Side-chain edits in a nanobody designed against an archaeal UPF0235 protein

A small protein rich in both charged and aliphatic residues poses a chemical problem: a binder must bury nonpolar surface while compensating any polar groups it shields from water. The target here was the archaeal UPF0235 protein HA254_00105, or possibly one domain of it, and the binder was a nanobody. All structures and binding outcomes were computed, not measured.

Target: MVIDSQNAELDLEIIANSREFGIAGFNPWTNALRVKVKAKPLKGEANREILNGLAEIFGRKTEIIRGEKNRKKRILVKGISWPELKKLIQAIQKT

Starting nanobody: QVQLQESGGGLVQAGGSLRLSCAASGNTRHLYRRGWYRQAPGKEREFVAAIYHVGFTNYADSVKGRFTISRDNAKNTVYLQMNSLKPEDTAVYYCASGLGKYWGQGTQVTVSS

Modelled complex:
């Protein structure tokens, strides 16, 4: 396995109280990913749902690095470069 | 709910080949990445290879050049072609989704010298 030594930062906009967890859109001009979560915007539950769900989608560990209590957040996605992550996000949007 | 089913394991002599399959069923709409992991007795489970639905692949250094991961979207199946097998490749091989939300039950690969 080749471990990418780079990490990528990704801006999120959170839509709480949704019927299901998922990606709701991506703005390629601002590079912000819209993410819907089932949890209310409580700091523990919503953040855990976001991190676990995106880690599952990207196959990479994630952590919040800015905006822990804000619906606009920034996360770190470990072991992937930004160009690779952007390609992955854009490909996910076509499904 | 996603179910993952591995197949294709077995006994093979060193230098031989096997192809493992990982079929997925259930609500697979968000199954964007599948990977293979393996665990030998007394050792920690280790990453082997992964593929994204968009074709990106990653390999552990120990298998690079010998193993090839691929996918068939119509069958919702991921394959691991294992060539030039070594006794060190002996392990239970597991298919997993994403970062391990769903796991298969494992298939034994045994490489004799």
């Amino acid at each position: 396995m080749v471990i990418d030594s780079q990490n990528a930062e990704l801006d999120l906009e959170i839509i709480a109280n949704s019927r299901e967890f998922g990606i709701a859109g991506f703005n390629p001009w601002t590079n912000a990913l819209r993410v819907k979560v089932k949890a209310k915007p409580l700091k523990g539950e919503a953040n855990r749902e976001i991190l676990n769900g995106l880690a599952e989608i990207f196959g990479r560990k994630t952590e919040i690095i800015r905006g822990e209590k804000n619906r606009k957040k920034r996360i770190l996605v470990k072991g992937i470069s930004w160009p690779e992550l952007k390609k992955l996000i854009q490909a996910i949007q076509k499904t | 709910q996603v179910q993952l089913q591995e197949s294709g394991g077995g006994l093979v002599q060193a230098g031989g080949s096997l192809r493992l399959s990982c079929a997925a069923s259930g609500n697979t709409r968000h199954l964007y990445r599948r990977g293979w992991y393996r665990q030998a007795p007394g050792k920690e489970r280790e990453f082997v290879a992964a593929i994204y639905h968009v074709g990106f692949t990653n390999y552990a250094d120990s298998v690079k050049g010998r193993f090839t991961i691929s996918r068939d979207n119509a069958k919702n199946t991921v394959y691991l072609q294992m060539n030039s097998l070594k006794p060190e490749d002996t392990a239970v091989y597991y298919c997993a989704s994403g970062l391990g939300k769903y796991w298969g039950q494992g298939t034994q690969v045994t490489v004799s010298s």

Residues are numbered sequentially along each chain, not by an antibody scheme, and every edit refers to the binder. The starting design, which could not be placed reliably on the target, served as the initial running best.

With H53R in CDR2 and L99G in CDR3, the modelled interface deteriorated. Neither this design nor its parent had a dependable binding mode, so no contact could explain the difference.

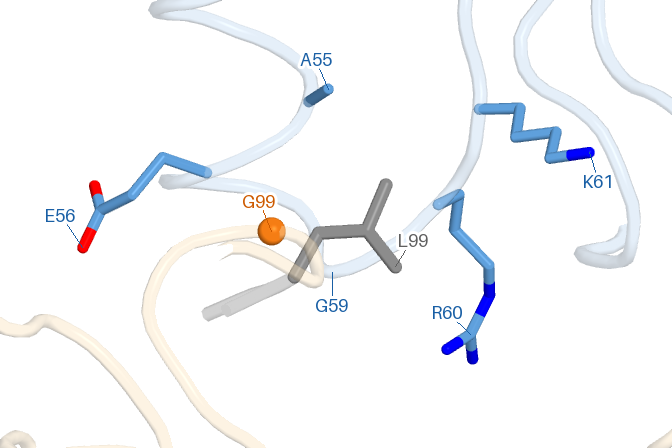
L99G near target A55, E56 and G59 to K61, with the old side chain gray, the new one orange and target residues blue. These views use one predicted model apiece and draw its polar contacts as dashes; some don't hold up in repeat predictions, and the text doesn't count them.

H53R/L99G/K101D also made the modelled interface deteriorate. The additional charge reversal in CDR3 left the nanobody's position unresolved.

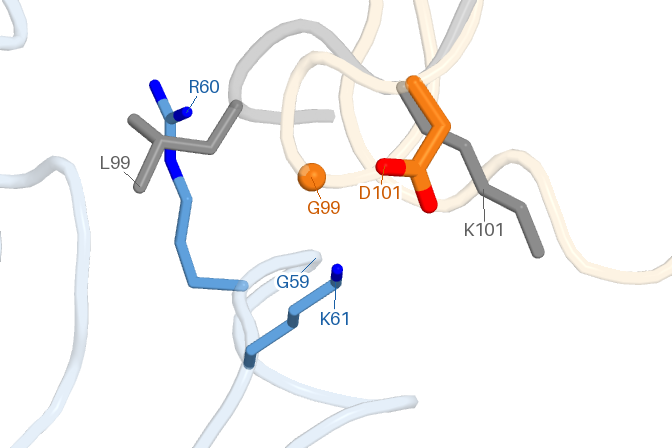
L99G/K101D near target G59, R60 and K61, with the old binder laid onto the new pose.

H53R/N58Q/K101D brought another deterioration in the model. It retained binder L99 and lengthened a CDR2 amide, but again gave no trustworthy contacts.

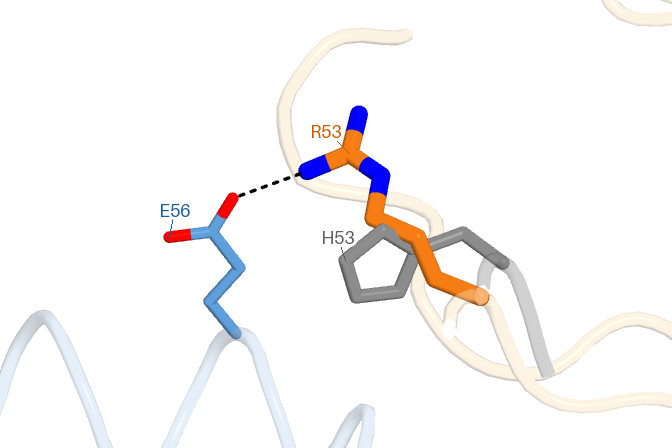
H53R near target E56, with the old binder laid onto the new pose.

Under R33Y/N58D/Y59H, the modelled interface deteriorated as well. Removing a positive charge from CDR1 and adding a negative one to CDR2 did not settle the placement, and the starting design remained the running best.

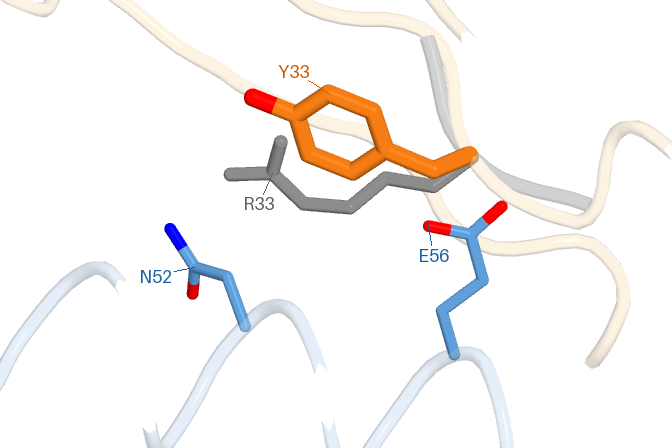
R33Y near target N52 and E56, with the old binder laid onto the new pose.

F56V/L99P/K101T improved the modelled interface and became the running best. The nanobody now had a defined position. Binder V56 lay against target L88 in one helix, while binder P99 covered target A55, E56, G59 and R60, where another helix runs into a loop. Binder T101 touched and hydrogen-bonded to target E56. Proline offers a compact nonpolar surface on a restrained backbone, and a threonine hydroxyl suits a carboxylate, but the three contributions could not be separated.

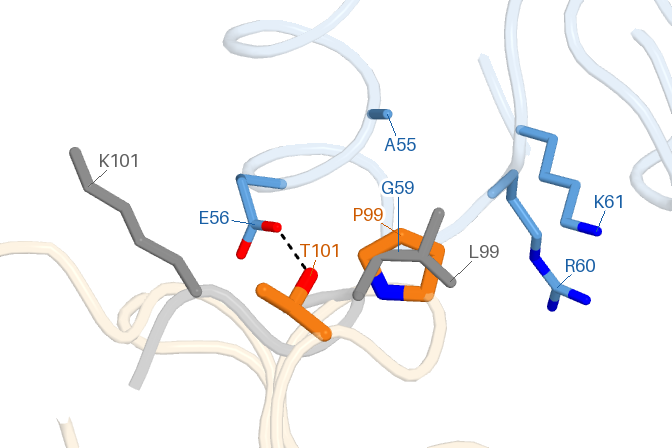
L99P/K101T beside target A55, E56, G59, R60 and K61.

The modelled interface improved again with H30R in CDR1, which was carried forward. The histidine had made no consistent contact, and the longer arginine only grazed target F21. So marginal a contact did not clearly account for the gain.

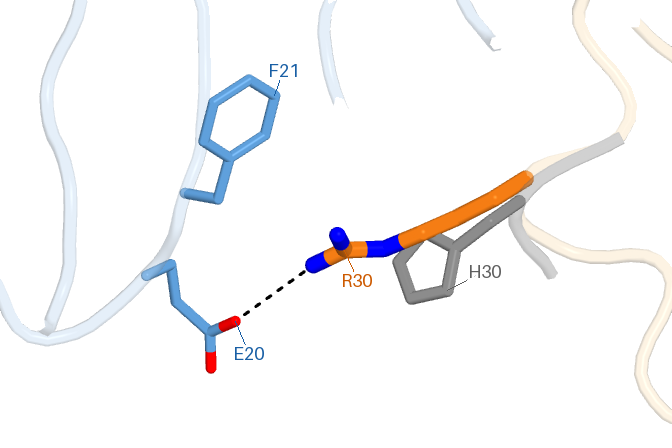
H30R near target E20 and F21.

H53V led to a deterioration of the modelled interface. Binder H53 had brushed target I92, whereas valine made no lasting contact. A nearby hydrophobic residue was evidently not enough to make valine useful here, although the small lost contact was a weak explanation.

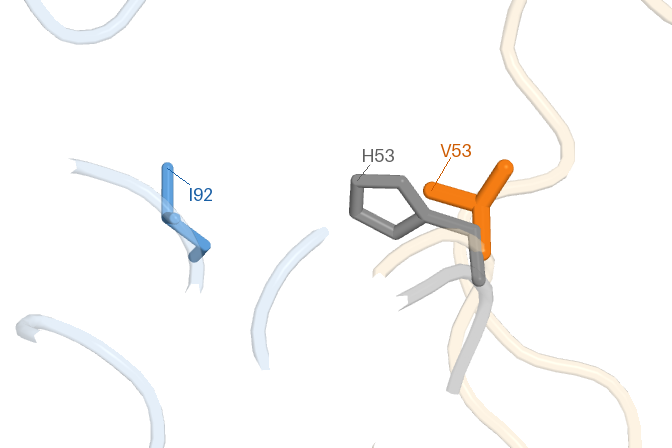
H53V near target I92.

With R33I/P99D/T101Y, the modelled interface deteriorated sharply and the binding mode became uncertain. Binder R33 had rested on target G59 and hydrogen-bonded to its backbone, despite lying close to the like charge of target R60. Isoleucine could not supply that bond. The design also replaced the proline ring with a carboxylate, potentially near target E56, and the hydrogen-bonding threonine with a bulky aromatic. Any of these could have contributed.

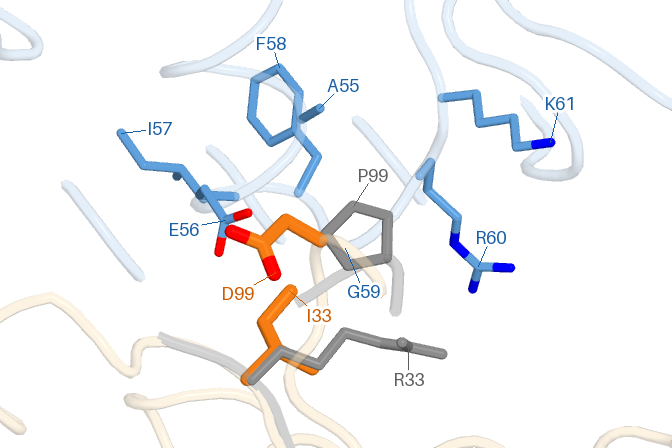
P99D/R33I near target A55 to K61, with the variant laid onto the earlier pose.

Y32M/P99T likewise caused a large deterioration in the model, leaving no reliable placement. Binder Y32 had lain across target E56 and I57, next to the stretch covered by binder P99. Both rings gave way to more flexible residues, which may have loosened the fit against this helix end.

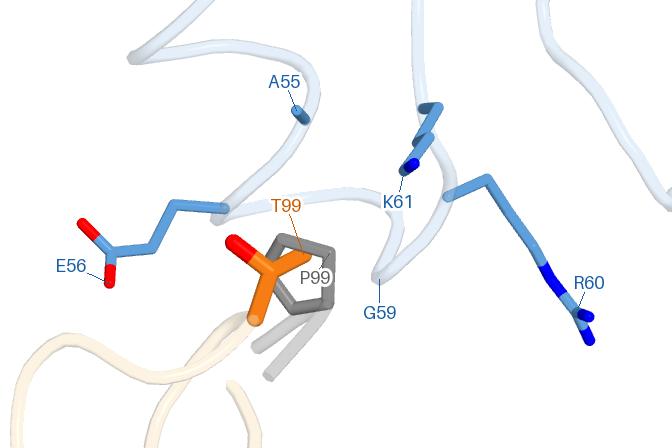
P99T beside target A55, E56, G59, R60 and K61.

On Y52R alone, the modelled interface deteriorated severely. Binder Y52 in CDR2 had hydrogen-bonded to the backbone of target F58 and nestled against target F58 and L88. With arginine, the pose was no longer dependable. Tyrosine probably suited this spot because it combines a flat nonpolar face with a precisely placed hydroxyl, whereas arginine would bring a charge among hydrophobic side chains.

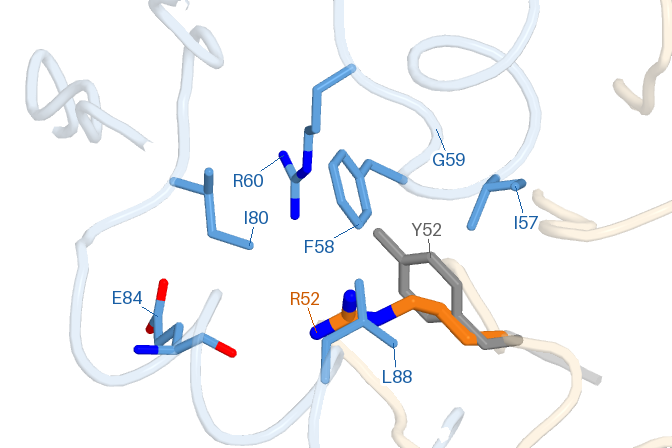
Y52R among target I57 to R60, I80, E84 and L88, with the variant laid onto the earlier pose.

Y32R/Y52N/V56P produced a similarly steep deterioration of the modelled interface, with no credible pose. It removed both tyrosines and the valine that had met target L88. Polar replacements presumably covered target I57 and F58 poorly, and proline may have distorted CDR2, but no single edit could be blamed.

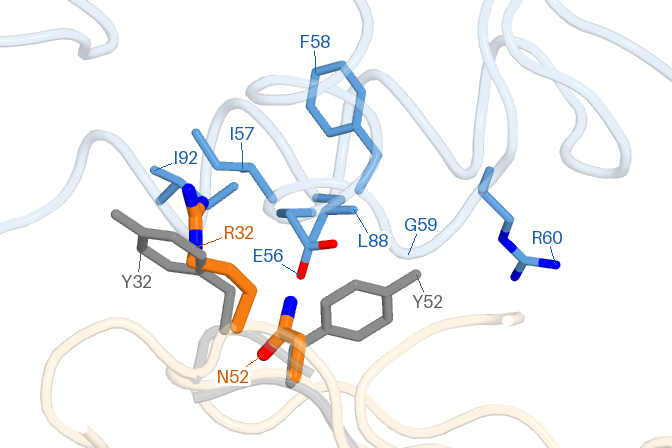
Y52N/Y32R near target E56 to R60, L88 and I92, with the variant laid onto the earlier pose.

H53R, now made on its own, improved the modelled interface and joined the running best. The histidine's faint contact with target I92 disappeared, and arginine formed no persistent replacement, so contacts did not explain the result. Since valine had fared worse, this position may prefer a polar side chain. The earlier designs containing H53R had carried other edits in a different background and had been a poor guide to its effect.

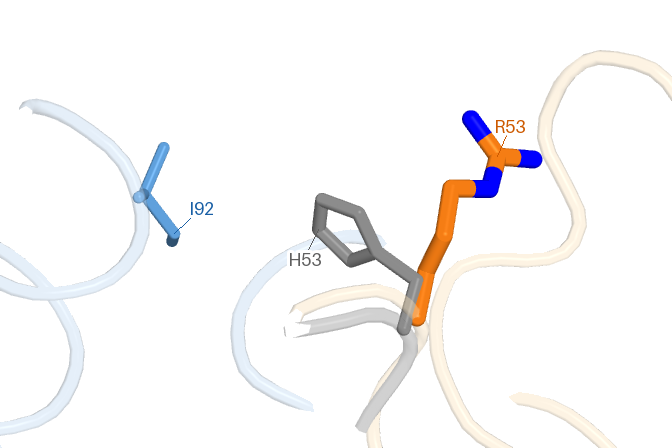
H53R near target I92.

The modelled interface deteriorated greatly with R30I/T101K, and the placement became unreliable. Binder R30 had by then been skimming target F21, G53 and E56, while binder T101 held its hydrogen bond to target E56. Lysine might seem a natural partner for glutamate, but neither this design nor the starting one showed a dependable pairing. The short hydroxyl side chain may fit better, although the loss of R30 confounded the comparison.

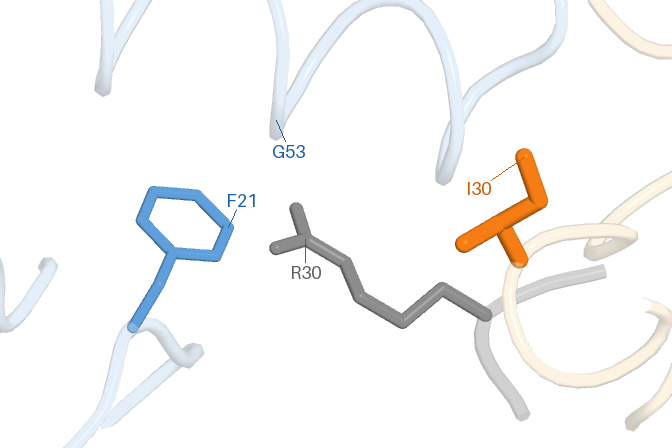
R30I near target F21 and G53.

P99A was enough for the modelled interface to deteriorate drastically. Proline's contacts with target A55, E56, G59 and R60 gave way to an uncertain pose. Leucine, glycine, aspartate and threonine had also appeared here only in poorly placed designs, but alanine isolated the position. The ring's shape, its restraint on CDR3, or both probably mattered.

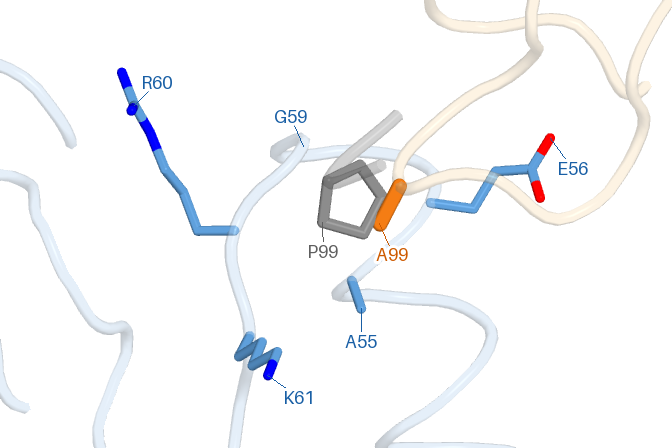
P99A beside target A55, E56, G59, R60 and K61.

N58L resulted in a major deterioration of the modelled interface. Binder N58 had made only glancing contact with target R60, yet with leucine the nanobody could not be positioned reliably. A nonpolar group may have been awkward beside that charge in the existing arrangement.

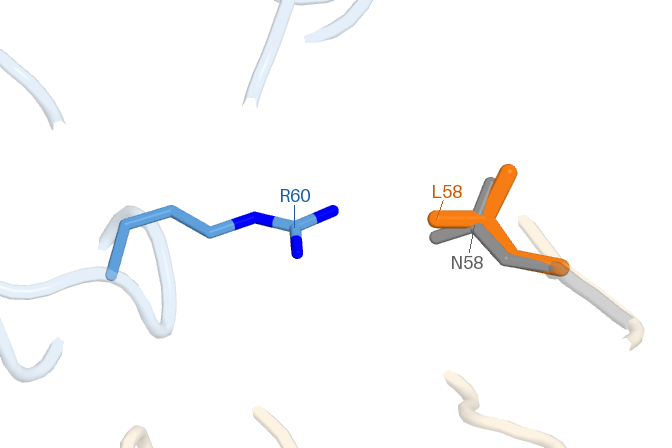
N58L near target R60, with the variant laid onto the earlier pose.

After V54P, the modelled interface deteriorated heavily and the pose was again doubtful. Binder V54 had sat against target A91 and I92 on a helix. Proline is also nonpolar, but it lacks valine's branch and a backbone NH, so it may have spoiled either the fit or the turn of CDR2.

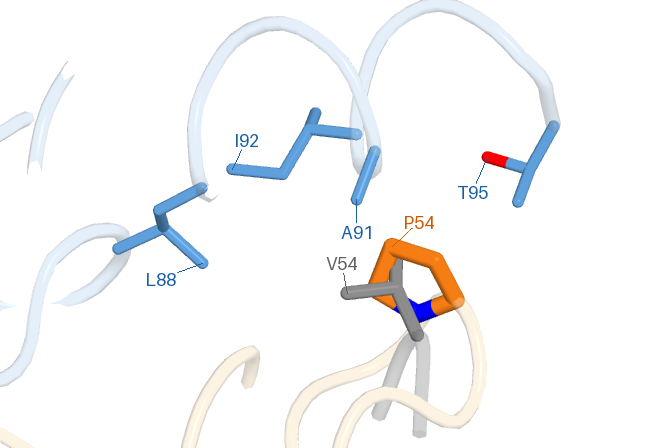
V54P beside target L88, A91, I92 and T95.

R33S/N58L improved the modelled interface and became the running best. The pose shifted, and binder L58 now lay against target I80 and E84 instead of grazing target R60 as the asparagine had. Binder R33 had contacted target G59 close to the like charge of target R60, whereas serine only brushed target E56 and G59. Framework residue F47 of the binder gained contact with target R60. Because N58L alone had fared badly in the same background, R33S made the difference for leucine, perhaps by relieving repulsion and leaving room for the shift. R33S was not tested alone.

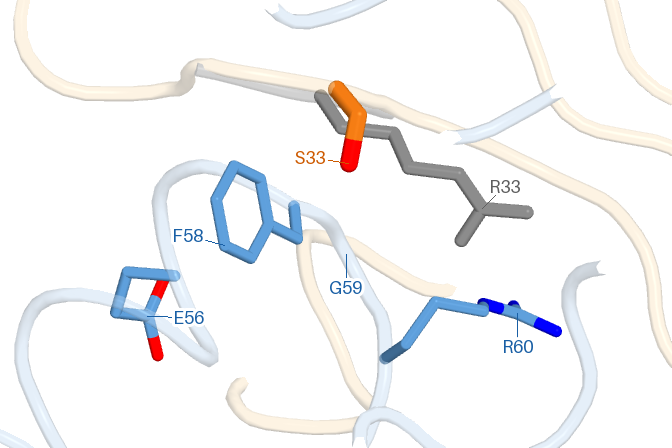
R33S beside target E56, F58, G59 and R60.

This design, carrying H30R/R33S/H53R/F56V/N58L/L99P/K101T, was the overall best. Its modelled interface was greatly improved over the start and was predicted with confidence.

Final nanobody: QVQLQESGGGLVQAGGSLRLSCAASGNTRRLYSRGWYRQAPGKEREFVAAIYRVGVTLYADSVKGRFTISRDNAKNTVYLQMNSLKPEDTAVYYCASGPGTYWGQGTQVTVSS

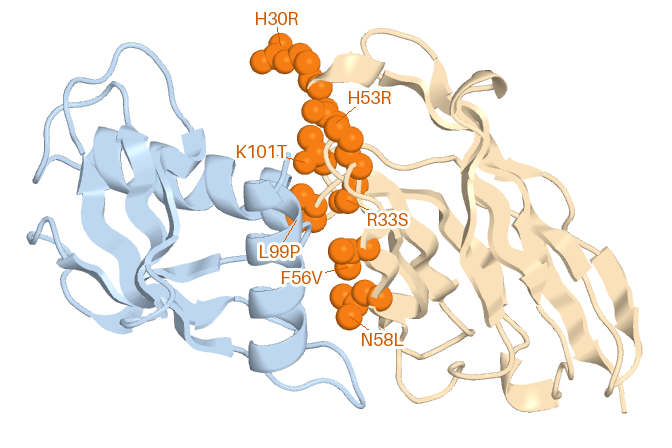
The whole final complex, with the target pale blue, the binder pale orange and side chains that differ from the start as orange spheres.

The predictions favored a binder that covered two helices and the adjoining loop residues of this target. On one side they favored proline at binder 99 over target A55, E56 and G59 to K61, tyrosine at 32 against target E56 and I57, and threonine at 101 hydrogen-bonding to target E56. On the other they favored tyrosine at binder 52 for target F58 and L88, with aliphatic side chains at 54, 56 and 58 meeting target A91 and I92, L88, and I80 and E84, respectively. Target R60 was met by binder F47 and a hydrogen bond from framework Y37. The support was most direct for binder Y52, V54 and P99, where single edits were very costly, while arginines at binder 30 and 53 helped for unclear reasons. The predictions argued against replacing P99, putting arginine at 52, proline at 54 or valine at 53, and introducing leucine at 58 while binder R33 remained beside target R60.